Our target was a DUF721 domain-containing protein from the Patescibacteria group, and the sequence we worked with may be just one domain of it. DUF stands for domain of unknown function. The binder was a nanobody, a single antibody domain that reaches its target mainly through three loops, CDR1, CDR2 and CDR3. Everything I will describe, structures and outcomes alike, was computed; nothing was measured. Residues were numbered straight along each chain.

The target's sequence was: MMFSMKDLLPDSLRRAHITEQVAIVRALEGANRAIAQALPAGHGGDARAVSLREGTITVACLNSPAMHVISRKEIELVTAALREAPKADIRHVRVRLVQRLGGGDDVIE

The nanobody we started from was: QVQLVESGGGLVQAGGSLRLSCAASGFLDMMSIFYWYRQAPGKEREWVAAILQTSGLERYADSVKGRFTISRDNAKNTVYLQMNSLKPEDTAVYYCNVREWLPGGVIVEYWGQGTQVTVSA

The two are predicted to dock like this:
């Protein structure tokens, strides 16, 4: 069966759910732009914002230097995300160490 | 063009309070972060506090948490730093800094000229 939760909702709630999903995508795009600007030249691929949940952006980092940089840039990442999704609930950033960032394969602590 | 003017510095005894103001002239984008920095003689400039203009999200350096409060008045395009329980080690020139996060990922930065805060023992 190929249901998603949004297919089971009244039309007004389904439309609101889709709008929220678009806002999450836009917020992560903004955060990722800020990550690329915060990391040293040539190291922009060492971290990526991968989710927004309950007001918190999770940033996956490949190494400790990237974690250190991103941990010190919370308000900047939140600001960049809000620039793209002004009505989204975005308040915090959490960093996690992972082994790779390829195409959203997985996030490993 | 945005200009930043700090005010409210001065001489105060340890344990006292001061309130700094940073007034921005000109047009600021809504996605701006106001920062306070300080620099003591012979030391590197250090970050003190930040506030996001739109949501009021605040952050503080560990050395000032619980003593300093950043706040904003968006109608006056002004940010404040309330400094309580001042210590001699808080003596520094305090600078206002603004970063605008413009569309397309463009960041524009402005600095004020600074205001002196001196805390006597």
């Amino acid at each position: 069966m190929m249901f998603s939760m949004k297919d089971l909702l009244p039309d007004s709630l389904r439309r609101a759910h889709i709008t929220e999903q678009v806002a999450i995508v836009r917020a992560l795009e903004g955060a990722n732009r800020a990550i690329a600007q915060a990391l040293p030249a040539g190291h922009g691929g060492d971290a990526r914002a991968v989710s927004l949940r309950e007001g918190t952006i999770t940033v996956a980092c490949l190494n400790s230097p990237a974690m250190h940089v991103i941990s010190r840039k919370e308000i900047e990442l939140v600001t960049a995300a809000l620039r793209e999704a002004p009505k989204a609930d975005i308040r915090h950033v959490r960093v996690r160490l992972v082994q790779r960032l390829g195409g959203g394969d997985d996030v490993i602590e | 063009q945005v200009q930043l003017v700090e005010s409210g510095g001065g001489l105060v005894q340890a344990g006292g309070s001061l309130r700094l103001s940073c007034a921005a002239s000109g047009f600021l984008d809504m996605m701006s972060i106001f920062y306070w920095y300080r620099q003591a003689p012979g030391k590197e400039r250090e970050w003190v506090a930040a506030i996001l203009q739109t949501s009021g999200l605040e952050r503080y350096a560990d050395s000032v948490k619980g003593r300093f409060t950043i706040s904003r008045d968006n109608a006056k395009n002004t940010v404040y730093l309330q400094m309580n329980s001042l210590k001699p080690e808080d003596t520094a020139v305090y600078y206002c800094n603004v970063r605008e996060w413009l569309p397309g990922g463009v960041i524009v930065e402005y600095w004020g000229q600074g205001t002196q805060v001196t805390v006597s023992a």

The site was mostly helical. One target helix offered a greasy strip, I75, V78, T79, A80 and L82, with charged residues around it: E74 and E76 negative, R83 positive. A second helix contributed R33, A34 and Q37, and a nearby loop added I90 and R91.

In the starting model, CDR1 of the binder placed D29 in a salt bridge with target R83, M31 against L82 and R83, I33 against I75, E76 and T79, and Y35 in an H-bond to E76. From CDR2, L52 lay on I75 and T79, L57 on V78, and R59 reached E74, R91 and H92. From CDR3, W101 covered A34, T79 and A80, and its backbone H-bonded to R83, while the backbone of G105 H-bonded to Q37. That was the current lead as we began.

Step one made two replacements together, M31->F in CDR1 and R59->Y in CDR2. The pair was computed to be unfavorable, so the current lead stayed. M31 had rested on target L82 and R83, while R59 had paired with E74 and H-bonded to H92 and the backbone of R91. The variant's model settled on no clear placement, so its new contacts could not be read. Losing the positive charge opposite E74 may have hurt, but with two changes at once we could not assign blame.

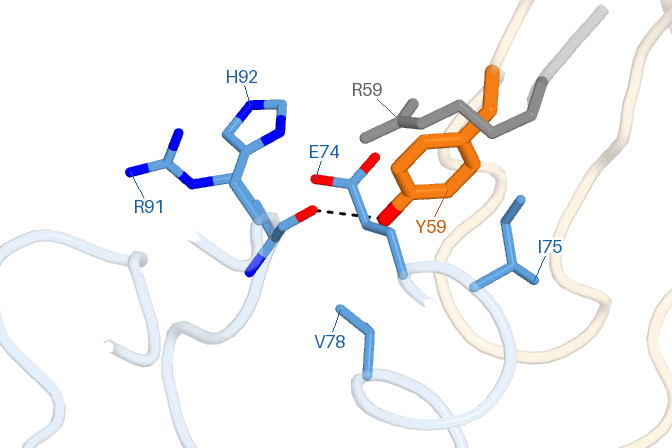
Close-up of R59->Y near target residues E74, I75, V78, R91 and H92, with the old side chain in gray, the new one in orange and the target's residues in blue. These views use one predicted model apiece and draw its polar contacts as dashes; the text goes by what most predictions agree on, which may be fewer bonds.

Step two was a single replacement in CDR1, Y35->E. It was a poorer predicted binder than the current lead, and we dropped it. Y35 had H-bonded to target E76. Glutamate put a negative charge where the target already had one, and repulsion between the two is the likely reason. The model gave no dependable position for the new side chain.

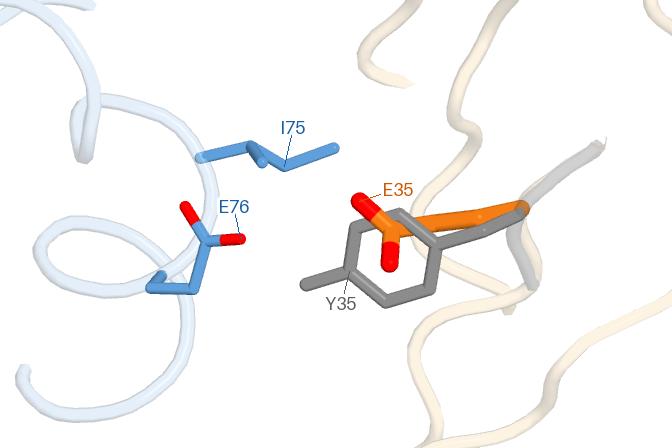
Close-up of Y35->E, laid onto the earlier design's pose, with target residues I75 and E76.

Step three paired I33->Y in CDR1 with G104->R in CDR3. Together they were computed to be unfavorable, and the current lead held. I33 had sat against target I75, E76 and T79, whereas G104 had only grazed R33. An arginine at 104 would have brought a positive charge towards the target's own arginine, which may have counted against the pair. The larger tyrosine could equally have been at fault, and the model's uncertain placement did not help us choose.

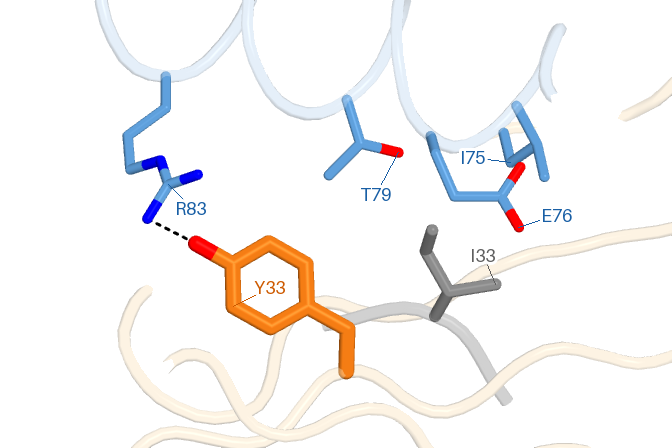
Close-up of I33->Y with target residues I75, E76, T79 and R83.

Step four changed CDR3 twice, W101->I and V106->S. The outcome was a predicted draw with the current lead, which we therefore kept. This time the contacts could be read. W101 had covered target A34, T79 and A80; I101 gave up A34, touched E76, and kept T79, A80 and the backbone H-bond to R83. S106 rested on Q37, where V106 had made no lasting contact. Elsewhere, binder R99 formed a salt bridge with E76, P103 gained a backbone H-bond to R33, and L57 moved from V78 to R91, while L52 lost I75. Gains and losses seem to have roughly cancelled.

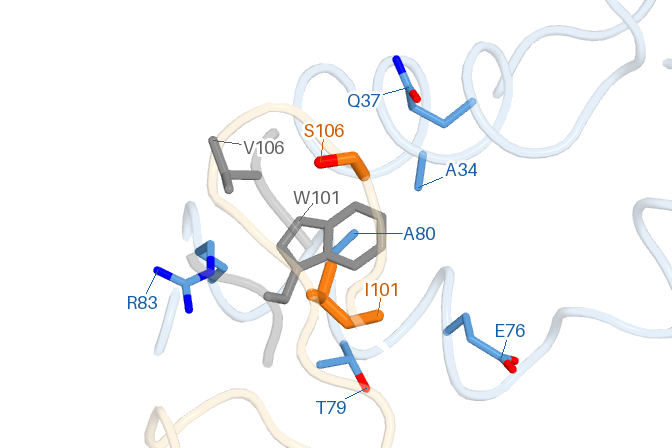
Close-up of W101->I and V106->S with target residues A34, Q37, E76, T79, A80 and R83.

Step five made two conservative replacements, I33->V in CDR1 and I51->L in CDR2. Even so, the pair was a poorer predicted binder, and neither change was kept. I33 had lain on target I75, E76 and T79, and I51 had brushed I75. All four side chains involved are greasy, so polarity cannot explain the drop. Valine is slightly smaller than isoleucine and may have filled the space less well, but that is a guess, because the variant's pose was unclear.

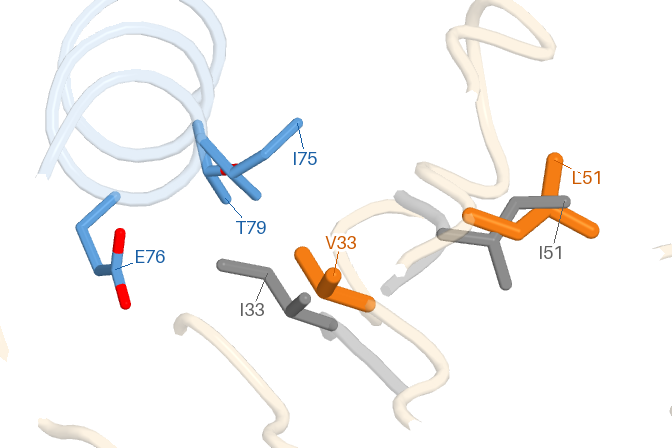
Close-up of I33->V and I51->L with target residues I75, E76 and T79.

Step six combined I33->K in CDR1 with G105->Y in CDR3. The combination was computed to be unfavorable, and the current lead was unchanged. Lysine carried a charge into the place where I33 had met the greasy face of target I75, which is a plausible cost. G105, for its part, had offered a backbone H-bond to Q37, and a tyrosine there added a great deal of bulk. The two effects could not be separated, and no trustworthy pose emerged.

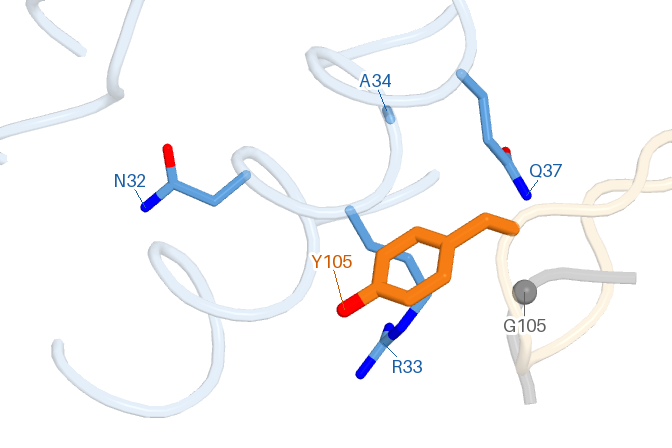
Close-up of G105->Y, laid onto the earlier design's pose, with target residues N32, R33, A34 and Q37.

Step seven took R59->Y in CDR2 by itself. Against the current lead it was a poorer predicted binder, so R59 stayed. This was a cleaner test than step one, since nothing else had changed. R59 had made a salt bridge with target E74 and H-bonds to H92 and the backbone of R91. Tyrosine is uncharged and cannot replace that salt bridge, which probably explains the loss, though the model was too unsure to show what tyrosine did instead.

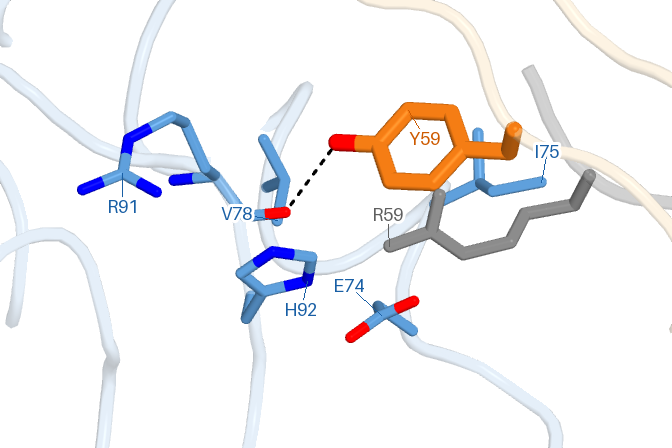
Close-up of R59->Y as a single change, with target residues E74, I75, V78, R91 and H92.

Step eight replaced one greasy CDR1 side chain with another, M31->I. It was computed to be unfavorable, and M31 was retained. Methionine had rested on target L82 and R83. Isoleucine is also greasy, but it is shorter and branched, so its reach or shape may have suited the spot less well. With no settled pose, the contacts themselves could not confirm this.

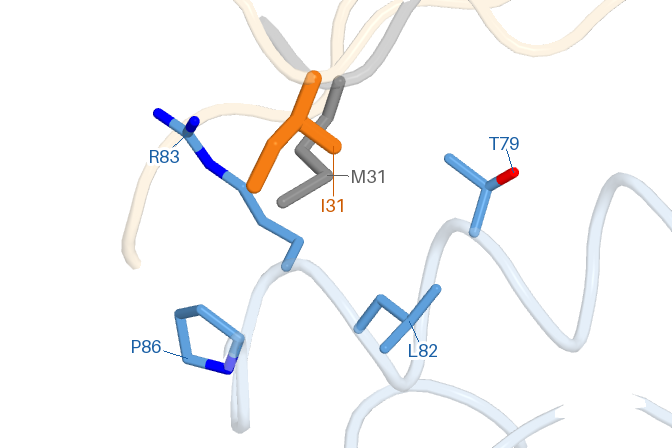
Close-up of M31->I with target residues T79, L82, R83 and P86.

Step nine joined M31->Y in CDR1 to W101->D in CDR3. The result was a poorer predicted binder, and the current lead carried on. W101 had spread a broad aromatic surface over target A34, T79 and A80. Aspartate is small and charged and could not have done the same, so it is a reasonable suspect. Still, M31 had changed as well, and the model did not place either new side chain with confidence.

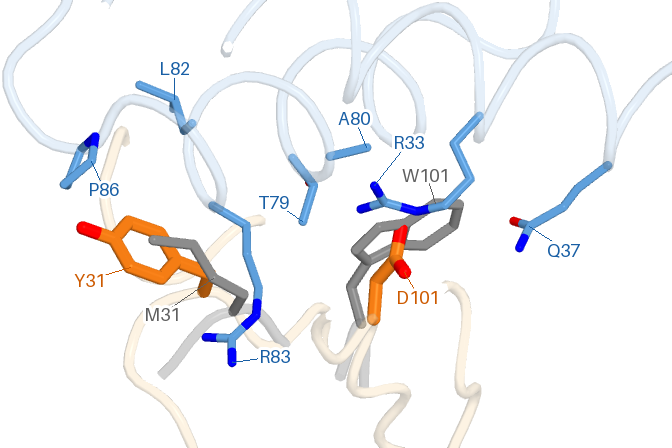
Close-up of M31->Y and W101->D with target residues R33, Q37, T79, A80, L82, R83 and P86.

Step ten was L57->F, alone, in CDR2. This replacement was computed to be unfavorable and went no further. L57 had sat against target V78. Phenylalanine is just as greasy but larger, so the likelier problem was size, a ring where the smaller side chain had fitted. The uncertain pose left that as inference.

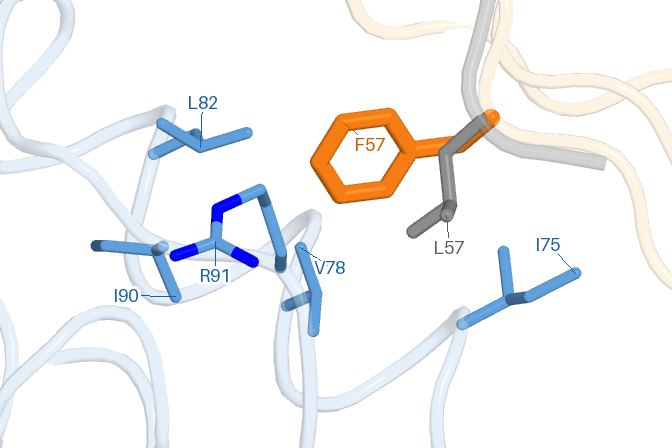
Close-up of L57->F with target residues I75, V78, L82, I90 and R91.

Step eleven put Y35->N in CDR1 together with G104->W in CDR3. As a pair they made a poorer predicted binder, and both were set aside. Y35 had H-bonded to target E76. Asparagine can H-bond too, but it is shorter and has no aromatic ring, so it may not have filled the same role. Tryptophan at 104, near R33, was a large addition in its own right, and the unresolved model could not apportion the damage.

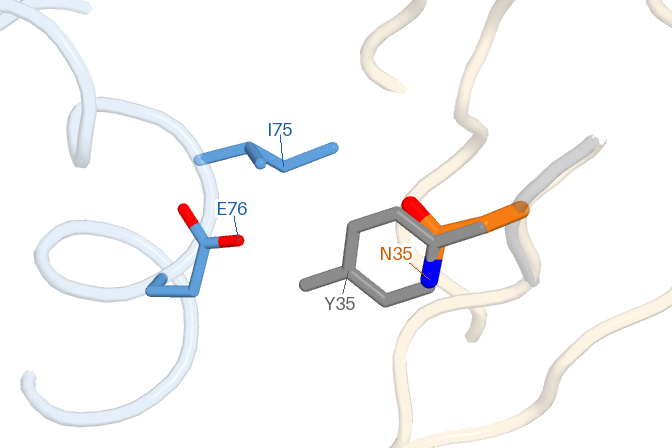
Close-up of Y35->N, laid onto the earlier design's pose, with target residues I75 and E76.

Step twelve brought together R59->Y in CDR2 and W101->I in CDR3. This pair was a better predicted binder, and it became the current lead. Y59 gave up the salt bridge with target E74, but it lay on I75 and its side chain kept an H-bond to the backbone of R91. I101 touched E76, T79 and A80 and kept its backbone H-bond to R83. Around them, M31 gained T79, R99 formed a salt bridge with E76, and L57 traded V78 for R91, while L52 lost both I75 and T79. Since R59->Y alone had done worse, the tyrosine seems to have depended on its partner. W101->I was never tried alone, so the credit belongs to the pair.

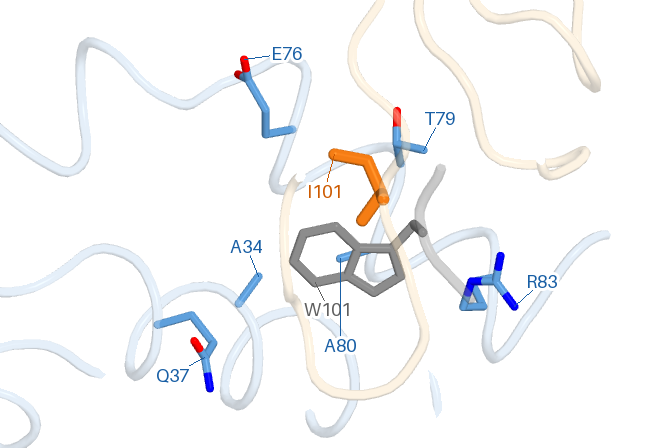
Close-up of W101->I with target residues A34, Q37, E76, T79, A80 and R83.

Step thirteen, now built on Y59 and I101, made the replacements Y35->H in CDR1 and S55->D in CDR2. It was computed to be strongly unfavorable, far below the current lead, and was discarded. Y35 had H-bonded to target E76, and S55 had lightly touched L82. Aspartate would have set a charge beside that greasy leucine, a possible reason for so large a drop. Histidine may have contributed as well, and the pose was too doubtful to tell.

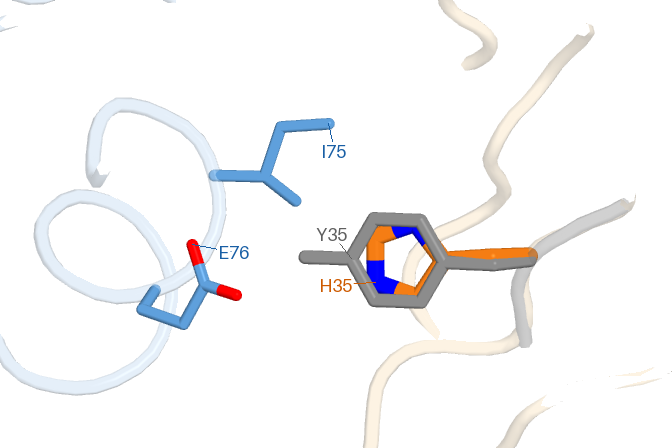
Close-up of Y35->H, laid onto the earlier design's pose, with target residues I75 and E76.

Step fourteen combined M31->F in CDR1 with G104->D in CDR3. Together they were computed to be favorable, and both entered the current lead. F31 kept target L82 and R83 but let go of T79. D104, like the glycine before it, made only light contact with R33 and Q37, though its neighbor P103 gained a backbone H-bond to R33. A negative charge near R33 is plausibly helpful, but the phenylalanine arrived at the same time, so neither could be credited alone.

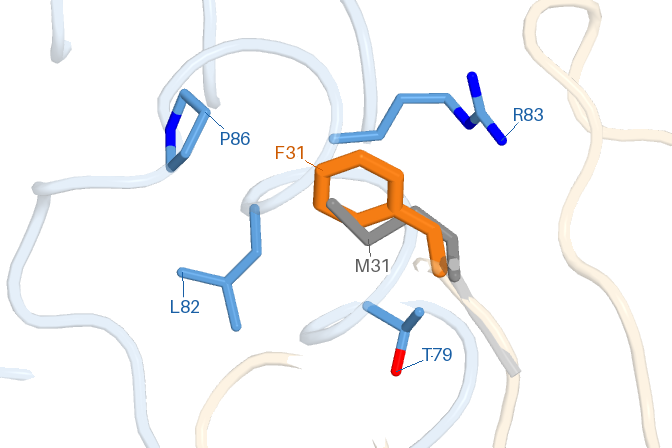
Close-up of M31->F with target residues T79, L82, R83 and P86.

Step fifteen tested L57->D in CDR2 with G105->Y in CDR3. The pair was a far poorer predicted binder, and the current lead stood. L57 was by then resting on target R91. On charge alone, aspartate might have been expected to suit an arginine, so any such attraction evidently did not rescue the design. G105 had lightly touched R33, A34 and Q37, and bulky tyrosine may have crowded that area. No reliable pose was available to divide the loss between them.

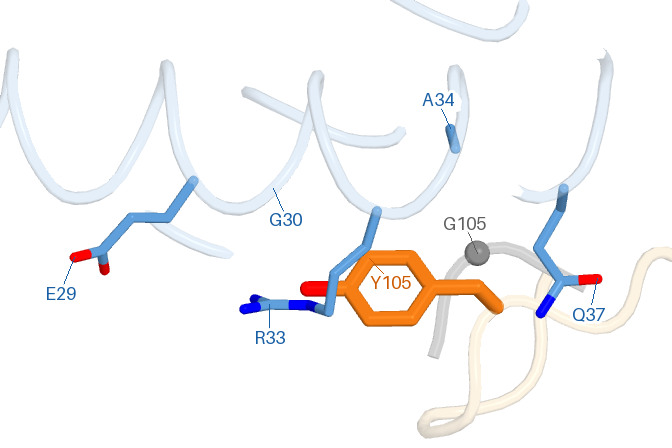
Close-up of G105->Y, laid onto the earlier design's pose, with target residues E29, G30, R33, A34 and Q37.

Step sixteen was V106->S in CDR3, on its own. It was a better predicted binder and became the current lead. Both side chains rested on target Q37, so the list of contacts did not change. Small, polar serine may simply be a better neighbor for polar glutamine than greasy valine was.

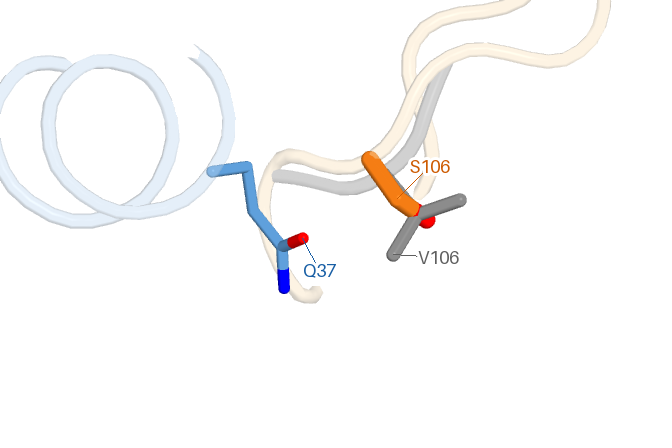
Close-up of V106->S with target residue Q37.

Step seventeen made one replacement in CDR2, S55->N. It was computed to be favorable and was carried forward. N55 itself still only skimmed target L82, as serine had. The visible gains were next door and beyond: T54 now lay on L82, and Y35 on I75. The benefit may therefore have been indirect, through a small resettling of the loops.

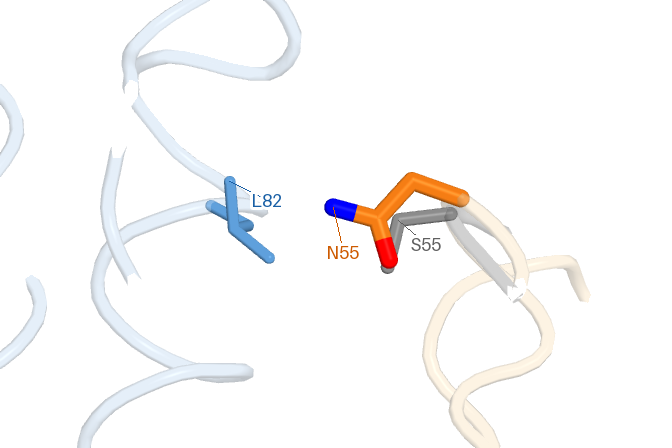
Close-up of S55->N with target residue L82.

Step eighteen returned to CDR1 with Y35->M. It came out level with the current lead in the prediction, so Y35 remained. Methionine kept the contact with target I75 but lost tyrosine's H-bond to E76. In this setting, that H-bond seems to have added little to the predicted binding, or its loss was offset by something the contacts do not show.

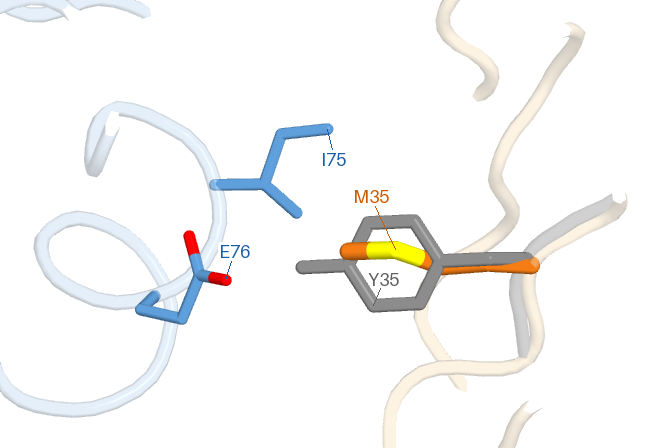
Close-up of Y35->M with target residues I75 and E76.

The best design overall was therefore the lead from step seventeen. It carried M31->F, S55->N, R59->Y, W101->I, G104->D and V106->S, and was a far better predicted binder than the starting nanobody. Its sequence was: QVQLVESGGGLVQAGGSLRLSCAASGFLDMFSIFYWYRQAPGKEREWVAAILQTNGLEYYADSVKGRFTISRDNAKNTVYLQMNSLKPEDTAVYYCNVREILPDGSIVEYWGQGTQVTVSA

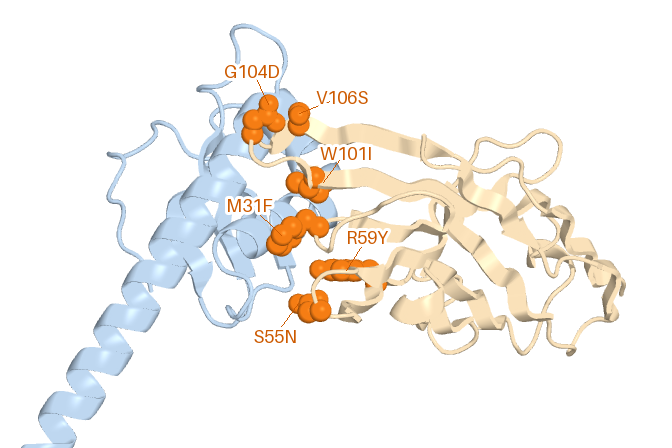
The whole final complex, with the target in pale blue, the binder in pale orange and the side chains that differ from the start as orange spheres.

So what did this target want from a binder, as far as the predictions go? At the center, they favored greasy side chains over the helix strip. I33 lay on target I75, E76 and T79, and valine, tyrosine and lysine there all came in losing pairs, so isoleucine is the safe choice, though none of the three was tested alone. At 101, isoleucine served well alongside Y59, while aspartate appeared only in a losing pair.

Position 31 faced L82 and R83. Phenylalanine sat in a winning pair and in an earlier losing one, so its value may depend on its surroundings; isoleucine alone did worse than methionine. At 57, leucine was favored: phenylalanine alone lost, and aspartate was part of a heavy loss.

Position 59 depended on context. Arginine suited the original interface, and tyrosine paid off once I101 was present. At 35, tyrosine and methionine were level in the final setting, but glutamate, facing target E76, is best avoided.

Around the edge, the predictions favored small polar side chains: serine at 106 beside Q37, and asparagine at 55 near L82. Aspartate at 104, near R33, belonged to a winning pair, while arginine and tryptophan there belonged to losing ones. Glycine at 105 is worth leaving alone, since tyrosine featured in two losing pairs. Finally, the best model kept two salt bridges worth preserving, binder D29 with target R83 and binder R99 with target E76.